Reshaping a minibinder against an Archangium DUF4265 protein

A tryptophan, with its broad aromatic ring, is the most distinctive residue of a helical site on the DUF4265 domain-containing protein from Archangium. That protein is our target, and the binder is an 84-residue miniprotein. Nothing here was made or tested: structures and binding effects are all predictions.

Target sequence: MSQVKLRVPGESKEEVLSVQELGPNRYRLLSAPLWVPGLAAEDEFELSDAEPRGFRILKSGGNLCIWFRMPPEVAEKHELVVDALDGGLEWIGGRLDGKAGSAFSFTLAASVDRPVYAKAFDGAVARVPGSSWKISNV

Starting binder: MSEEDLEEIDEEKLLEFLSPKQRKLYKEFVKIKLKVTKKKGKPFKLKRKDVKQFLGYLAENGAGITEEELKEVRDFLEELLEKN

This is the structural model for those sequences.
Amino acid sequence: MSQVKLRVPGESKEEVLSVQELGPNRYRLLSAPLWVPGLAAEDEFELSDAEPRGFRILKSGGNLCIWFRMPPEVAEKHELVVDALDGGLEWIGGRLDGKAGSAFSFTLAASVDRPVYAKAFDGAVARVPGSSWKISNV
Amino acid sequence: MSEEDLEEIDEEKLLEFLSPKQRKLYKEFVKIKLKVTKKKGKPFKLKRKDVKQFLGYLAENGAGITEEELKEVRDFLEELLEKN
Repeated sequence: MSQVKLRVPGESKEEVLSVQELGPNRYRLLSAPLWVPGLAAEDEFELSDAEPRGFRILKSGGNLCIWFRMPPEVAEKHELVVDALDGGLEWIGGRLDGKAGSAFSFTLAASVDRPVYAKAFDGAVARVPGSSWKISNV
Repeated sequence: MSEEDLEEIDEEKLLEFLSPKQRKLYKEFVKIKLKVTKKKGKPFKLKRKDVKQFLGYLAENGAGITEEELKEVRDFLEELLEKN
């Protein structure tokens, strides 16, 4: 199990991502990133200084990375919303991959129709004022 | 009494706790769970591992079910699982 660091757009920090090393400069992402857009679990990629994002996808893993965000000041009191969201997504093969304070990332097969998973995420947003969700890797 | 009995939810107590709307959703959840696990026709026993899925089902399919209601259900289920 290896790690790579990628720059978070618009910020001076990096996100540490867990990867499987497949060969020289070839990695498979193991979990949905919290901050770096454009990658999803099981994507195979290489690091590249020539790319504005610092990486180039070599092979899609077939997954969506979905971000759920809520205002930091209310995150603690809405922990159940995230647990229920995770539980609801299990029916369609989804999972919660990342959590940091008020930021959450989920993995779901890209083959699942949007209305199916949007129902769950829209419900979570309805329960938490100021929250939002988006697909970060398409 | 086996350790398996300590992991199972007392279904009668759960049904008494749930509102009529939540009870309908619970029964729907049970049908789906039995179908997916290929145990159709067998008694369903809600276990600790099923709690998150049930709460997610309520959240998605229970129009008007509030976060406070979900919390009450979650807390009651945890109490039932923590018997003794």

In the starting model, Phe29, Ile32 and Lys33 of the binder's second helix lie against that tryptophan, the target's Trp91. The binder's third helix runs along the site, with a loop and the fourth helix completing the interface. Each trial makes replacements in the binder and compares the variant with the incumbent, the best design so far.

The first trial is p.Gln53Arg/p.Leu55Tyr/p.Gly62Ala. As modelled, this variant may well bind far less tightly than the incumbent. Binder Gln53 had hydrogen-bonded to the target's Glu90, Leu55 had grazed its Leu80 and Ala84, and loop residue Gly62 had no lasting contact. Larger side chains may crowd the interface, but the variant cannot be placed reliably, and no single replacement can be blamed.

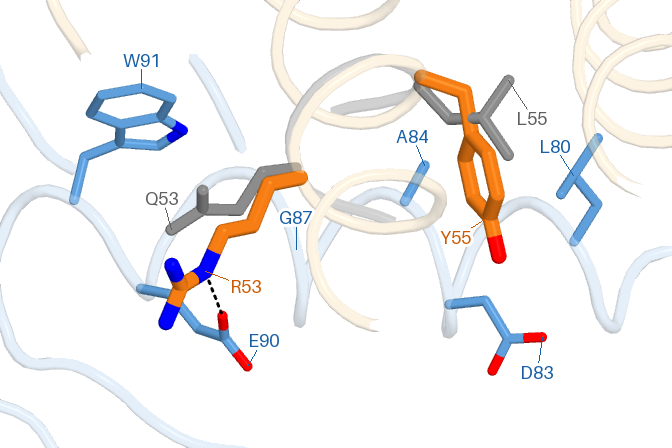
p.Gln53Arg and p.Leu55Tyr near target Leu80, Ala84, Glu90 and Trp91, with old side chains gray, new ones orange and target residues blue. Only one of the repeated predictions is pictured each time, with dashes for its possible hydrogen bonds; a bond that most other predictions lack is treated as absent in the text.

Next, p.Ala59Lys shows sharply reduced predicted binding. The backbone of binder Ala59 had hydrogen-bonded to the target's Arg127, and the variant finds no dependable position. Lysine keeps the same backbone groups, so the likely trouble is its long side chain lacking room.

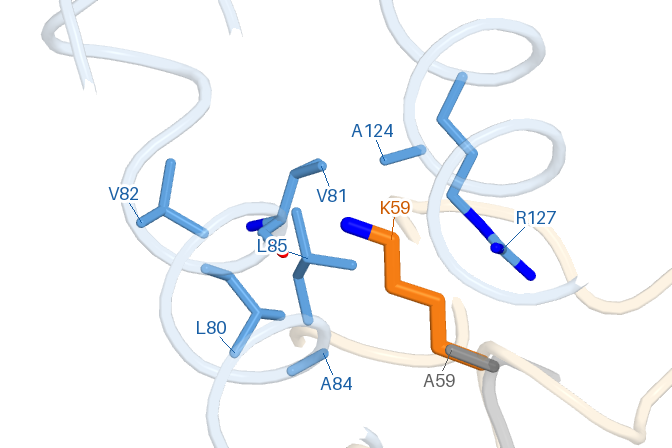
p.Ala59Lys laid onto the earlier pose, near target Val81, Ala84 and Arg127.

Next to the incumbent, p.Gly56Pro/p.Asn61Ile/p.Leu70Ser is predicted to bind much worse. Binder Gly56 had skimmed the target's Ala84, Gly87 and Gly88, Asn61 had hydrogen-bonded to its Lys119, and Leu70 had brushed its Leu80. Proline disrupts helices and isoleucine has no polar side chain, either of which could contribute to the unsettled model.

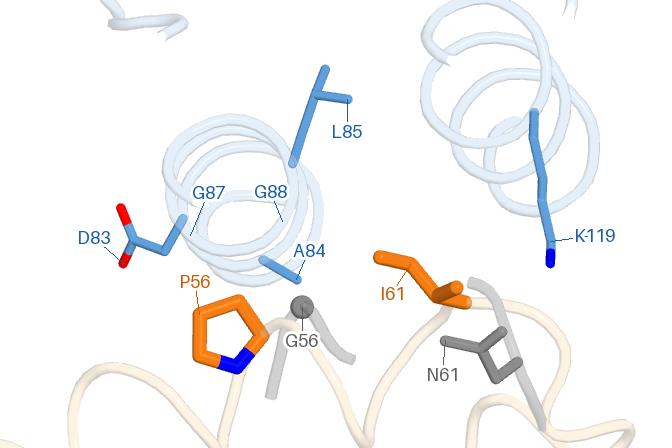
p.Asn61Ile and p.Gly56Pro laid onto the earlier pose, near target Ala84, Gly87, Gly88 and Lys119.

With p.Phe29Asn/p.Gly62Ala/p.Glu67Lys, the modelled interaction suffers badly. The binder gives up the aromatic ring that met the target's Trp91 and reverses the charge of Glu67, which had hydrogen-bonded to target His78 and touched Val81. No trustworthy complex emerges to separate these effects.

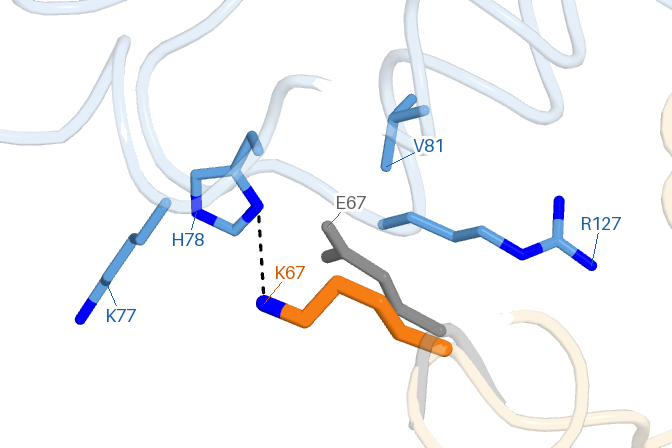
p.Glu67Lys near target Lys77, His78 and Val81.

Of the incumbent and p.Ile32Val/p.Lys52Gly/p.Gly56Arg, the better predicted binder is the incumbent, by far. Binder Lys52 had formed a salt bridge with the target's Asp86, which glycine cannot do. Valine offers target Trp91 less surface, and arginine adds bulk where the helices pass closely. Any of these might explain why the placement becomes uncertain.

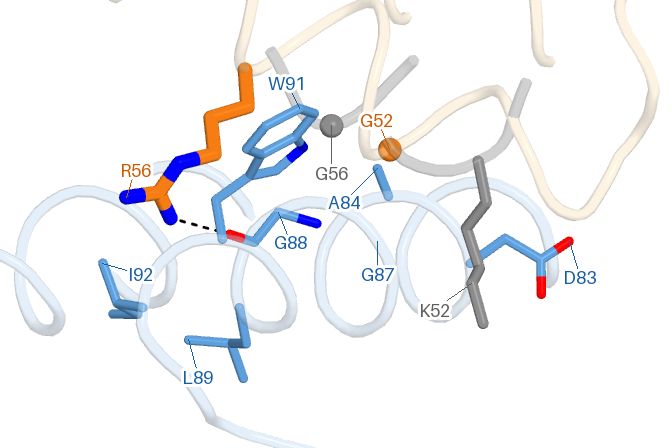
p.Lys52Gly and p.Gly56Arg near target Asp83, Gly87, Gly88 and Trp91.

The p.Leu6Glu/p.Thr37Ser/p.Leu46Ile variant may well bind about as tightly as the incumbent, according to the prediction. None of these positions holds a lasting contact before or after. Elsewhere, the binder's Gln53 backbone bonds to target Trp91 and its Leu70 settles against target Leu80, without evident benefit. The starting design remains the incumbent.

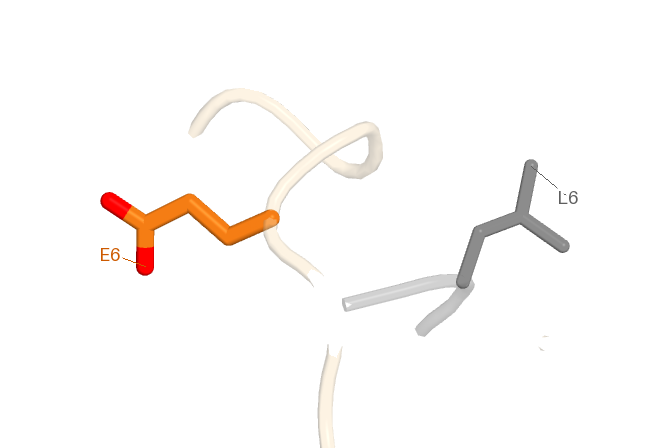
p.Leu6Glu with the old binder laid onto the new pose and no target residue close enough to draw.

The p.Lys52Tyr/p.Glu60Lys/p.Asn61Val variant shows greatly reduced computed binding. Tyrosine cannot form the salt bridge to target Asp86, nor valine the side-chain bond to target Lys119. Binder position 60, previously against target Ala120, also turns positive near that lysine. These are plausible costs, though the model is too uncertain to confirm them.

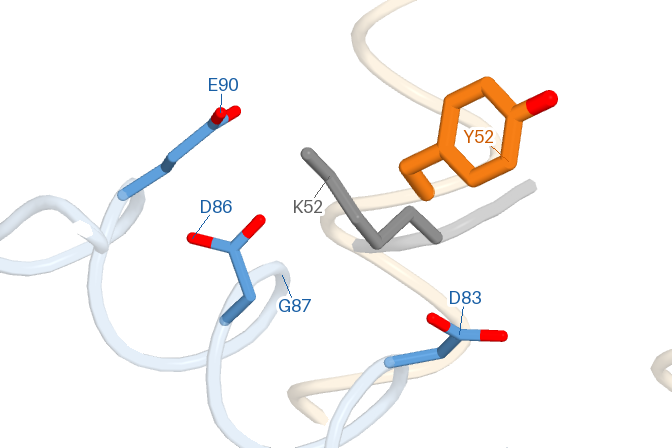
p.Lys52Tyr near target Asp83, Asp86 and Glu90.

Compared with the incumbent, p.Lys33Ile/p.Lys52Asn/p.Leu70Asp is expected to bind far worse. It alters a contact with target Trp91, removes the positive charge facing target Asp86 and puts an acid near the hydrophobic target Leu80. The binder has no clear placement, leaving each replacement's share unknown.

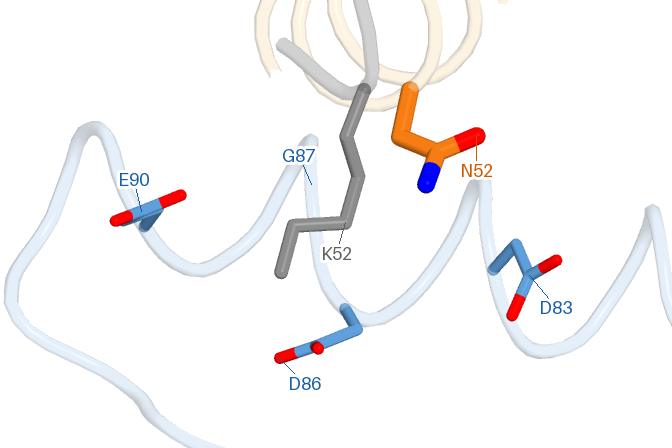
p.Lys52Asn near target Asp83, Asp86 and Glu90.

With p.Glu60Asn, the predicted interaction benefits. Like the glutamate, binder Asn60 rests against the target's Ala120, and its backbone now hydrogen-bonds to target Lys119. The shorter, neutral side chain may let this end of the helix sit more comfortably. This variant becomes the incumbent.

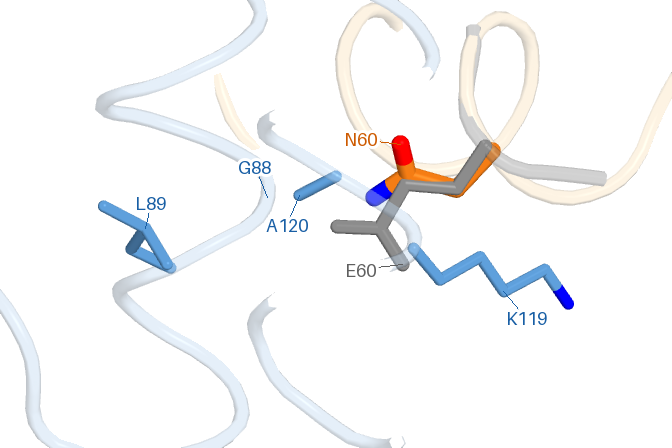
p.Glu60Asn near target Lys119 and Ala120.

Between the new incumbent and p.Gln22His/p.Ile32Glu/p.Val36Lys, the better predicted binder is the variant. Binder position 22 stays out of contact, while Glu32 lies against the target's Trp91 as isoleucine did. Lys36 reaches where valine did not, touching Trp91 and hydrogen-bonding to its backbone, and binder Tyr57 joins in. Fuller enclosure of the ring probably helps, though no replacement is isolated. All three are carried forward.

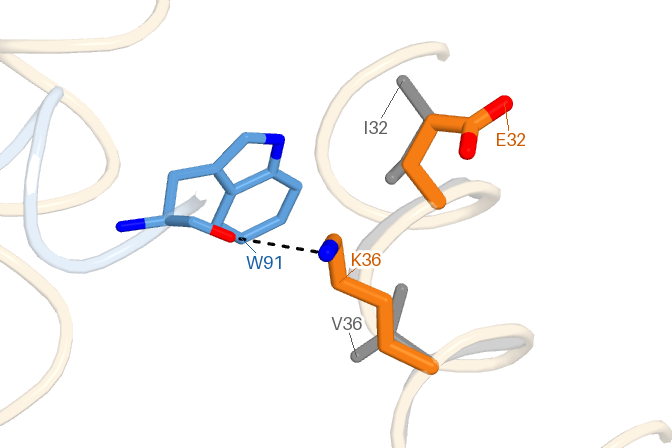
p.Ile32Glu and p.Val36Lys beside target Trp91.

Taken alone, p.Ala59Asp may well bind much less tightly than the incumbent in the prediction. An acid might seem to suit the target's Arg127, the backbone partner of binder Ala59, yet no convincing complex forms. Since both charges fare badly here, limited room or the cost of burying a charge is the likelier explanation.

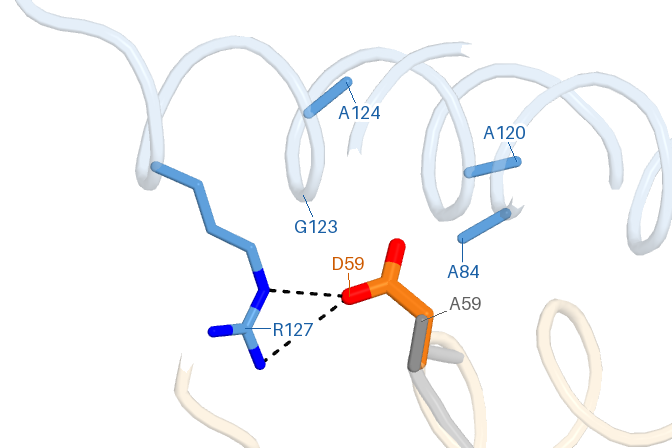
p.Ala59Asp near target Ala84, Ala120, Ala124 and Arg127.

The p.Glu32Asn/p.Lys52Asp/p.Leu55Ser variant shows a large drop in predicted binding. Binder Asp52 would face the target's Asp83 and Asp86, presumably trading attraction for repulsion. The other replacements shorten side chains beside target Trp91 and Leu80 and may also contribute, but the resulting arrangement is too doubtful to read.

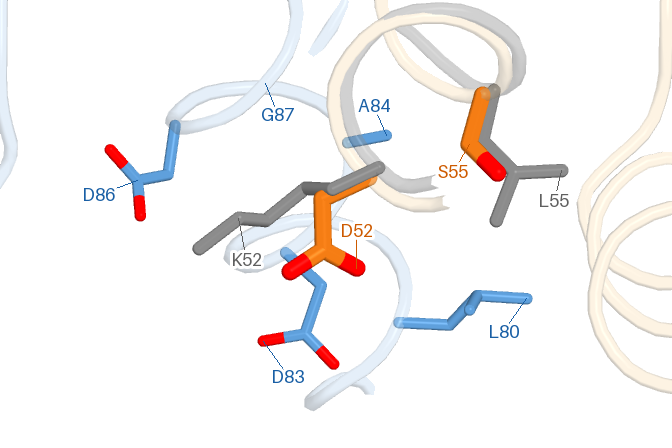
p.Lys52Asp and p.Leu55Ser near target Leu80, Asp83 and Asp86.

Next to the incumbent, p.Leu34Glu/p.Phe54Leu/p.Ile65Val is predicted to bind better. Binder positions 34 and 54 have no persistent target contact either way, and Val65 keeps isoleucine's backbone bond to target Arg127. The binder's Gln53 backbone gains a bond to target Trp91, but that also appeared earlier without benefit, so the contacts do not explain the improvement. This variant becomes the incumbent.

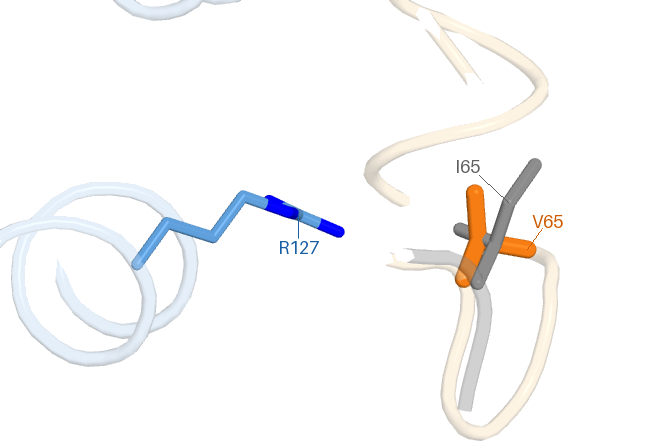
p.Ile65Val beside target Arg127.

With p.Gly56Asn/p.Asn60Ser/p.Glu67Lys, the computed interaction suffers severely. Asparagine adds bulk opposite target Gly87 and Gly88, serine shortens the side chain meeting target Ala120, and lysine again displaces the acidic partner of target His78. The binder cannot be positioned with any assurance, and the causes remain entangled.

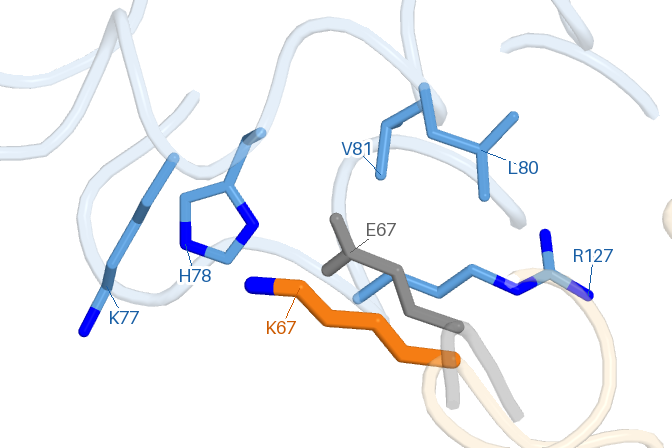
p.Glu67Lys laid onto the earlier pose, near target Lys77, His78 and Val81.

Of the incumbent and p.Gln53Ala, neither is the clearly better predicted binder. Alanine loses the glutamine's close fit against the target's Glu90 and Trp91 but preserves the backbone bond to Trp91. The side chain therefore seems dispensable. The incumbent stays.

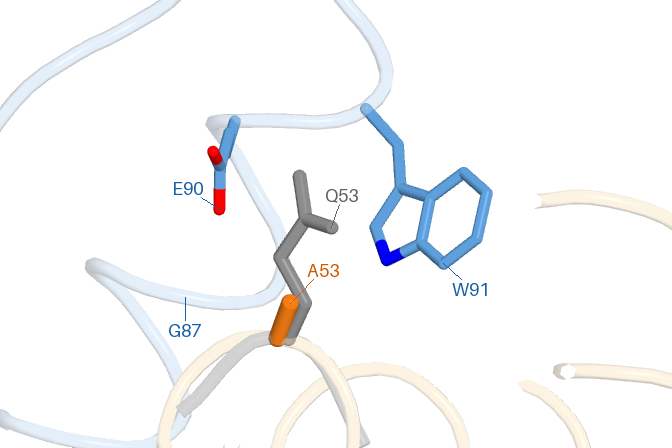
p.Gln53Ala near target Glu90 and Trp91.

As computed, p.Lys33Met/p.Gln53Ala/p.Arg74Tyr may well bind about as tightly as the incumbent. Binder Met33 still meets target Trp91, Ala53 keeps its backbone bond, and Tyr74 covers target Leu80 as arginine did. Binder Leu55 gains contact with target Ala84 while Leu70 leaves Leu80. Positions 33 and 74 appear to supply surface rather than charge. The incumbent is retained.

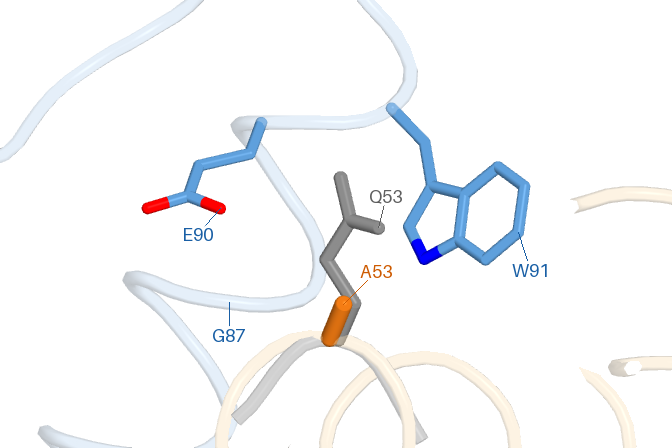
p.Gln53Ala near target Gly87, Glu90 and Trp91.

The p.Lys52His/p.Tyr57Leu/p.Glu67Ser variant shows much weaker predicted binding. Binder His52 exchanges the salt bridge for hydrogen bonds to target Asp86 and the Gly87 backbone. Leu57 still touches target Trp91, and Ser67 bonds to target His78 but loses the snug contact with it and Val81. Despite new bonds to target Lys119 and Arg127, binder Glu32, Lys33 and Lys36 all come away from Trp91. Added hydrogen bonds apparently cannot offset these losses.

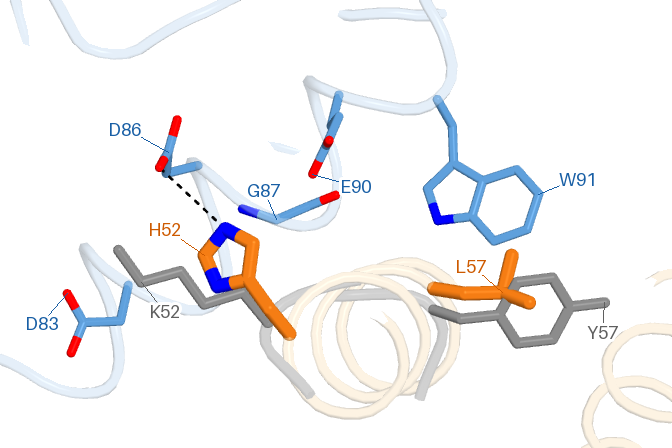
p.Lys52His and p.Tyr57Leu near target Asp86, Gly87 and Trp91.

The best design overall carries p.Gln22His/p.Ile32Glu/p.Leu34Glu/p.Val36Lys/p.Phe54Leu/p.Glu60Asn/p.Ile65Val. It is predicted to bind far better than the starting design, with a confidently modelled interface.

Final binder: MSEEDLEEIDEEKLLEFLSPKHRKLYKEFVKEKEKKTKKKGKPFKLKRKDVKQLLGYLANNGAGVTEEELKEVRDFLEELLEKN

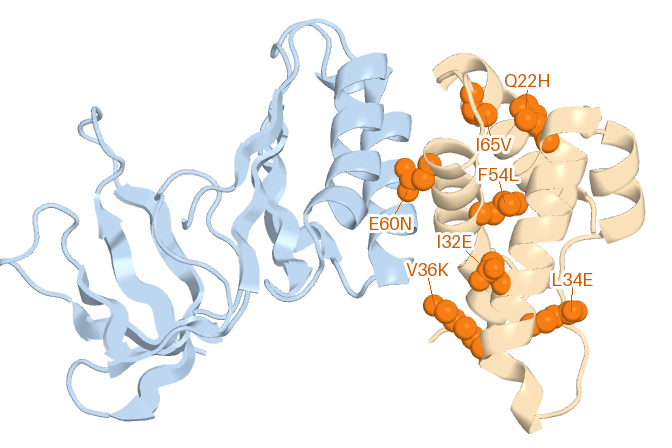
The final complex, with the target pale blue, the binder pale orange and side chains that differ from the start as orange spheres.

The predictions favor surrounding the target's Trp91 with binder Phe29, Glu32, Lys33, Lys36 and Tyr57: aromatic rings and long side chains, whose carbon stems can serve even when their tips are charged. Binder position 53 adds a backbone bond with either glutamine or alanine. They also favor Lys52 opposite target Asp86, Asn60 against target Ala120, and Glu67 beside target His78 and Val81. Binder Ala59 and Val65 hold target Arg127 through their backbones, while Leu70, Lys71 and Arg74 cover target Leu80 with long or hydrophobic side chains.

The clearest thing to avoid is a larger, charged residue at binder position 59. Replacing Lys52, Gly56 or Glu67 also accompanies a large predicted loss every time, although always alongside other replacements. The models favor keeping those charges, keeping positions 56 and 59 small, and preserving the enclosure of the target's tryptophan.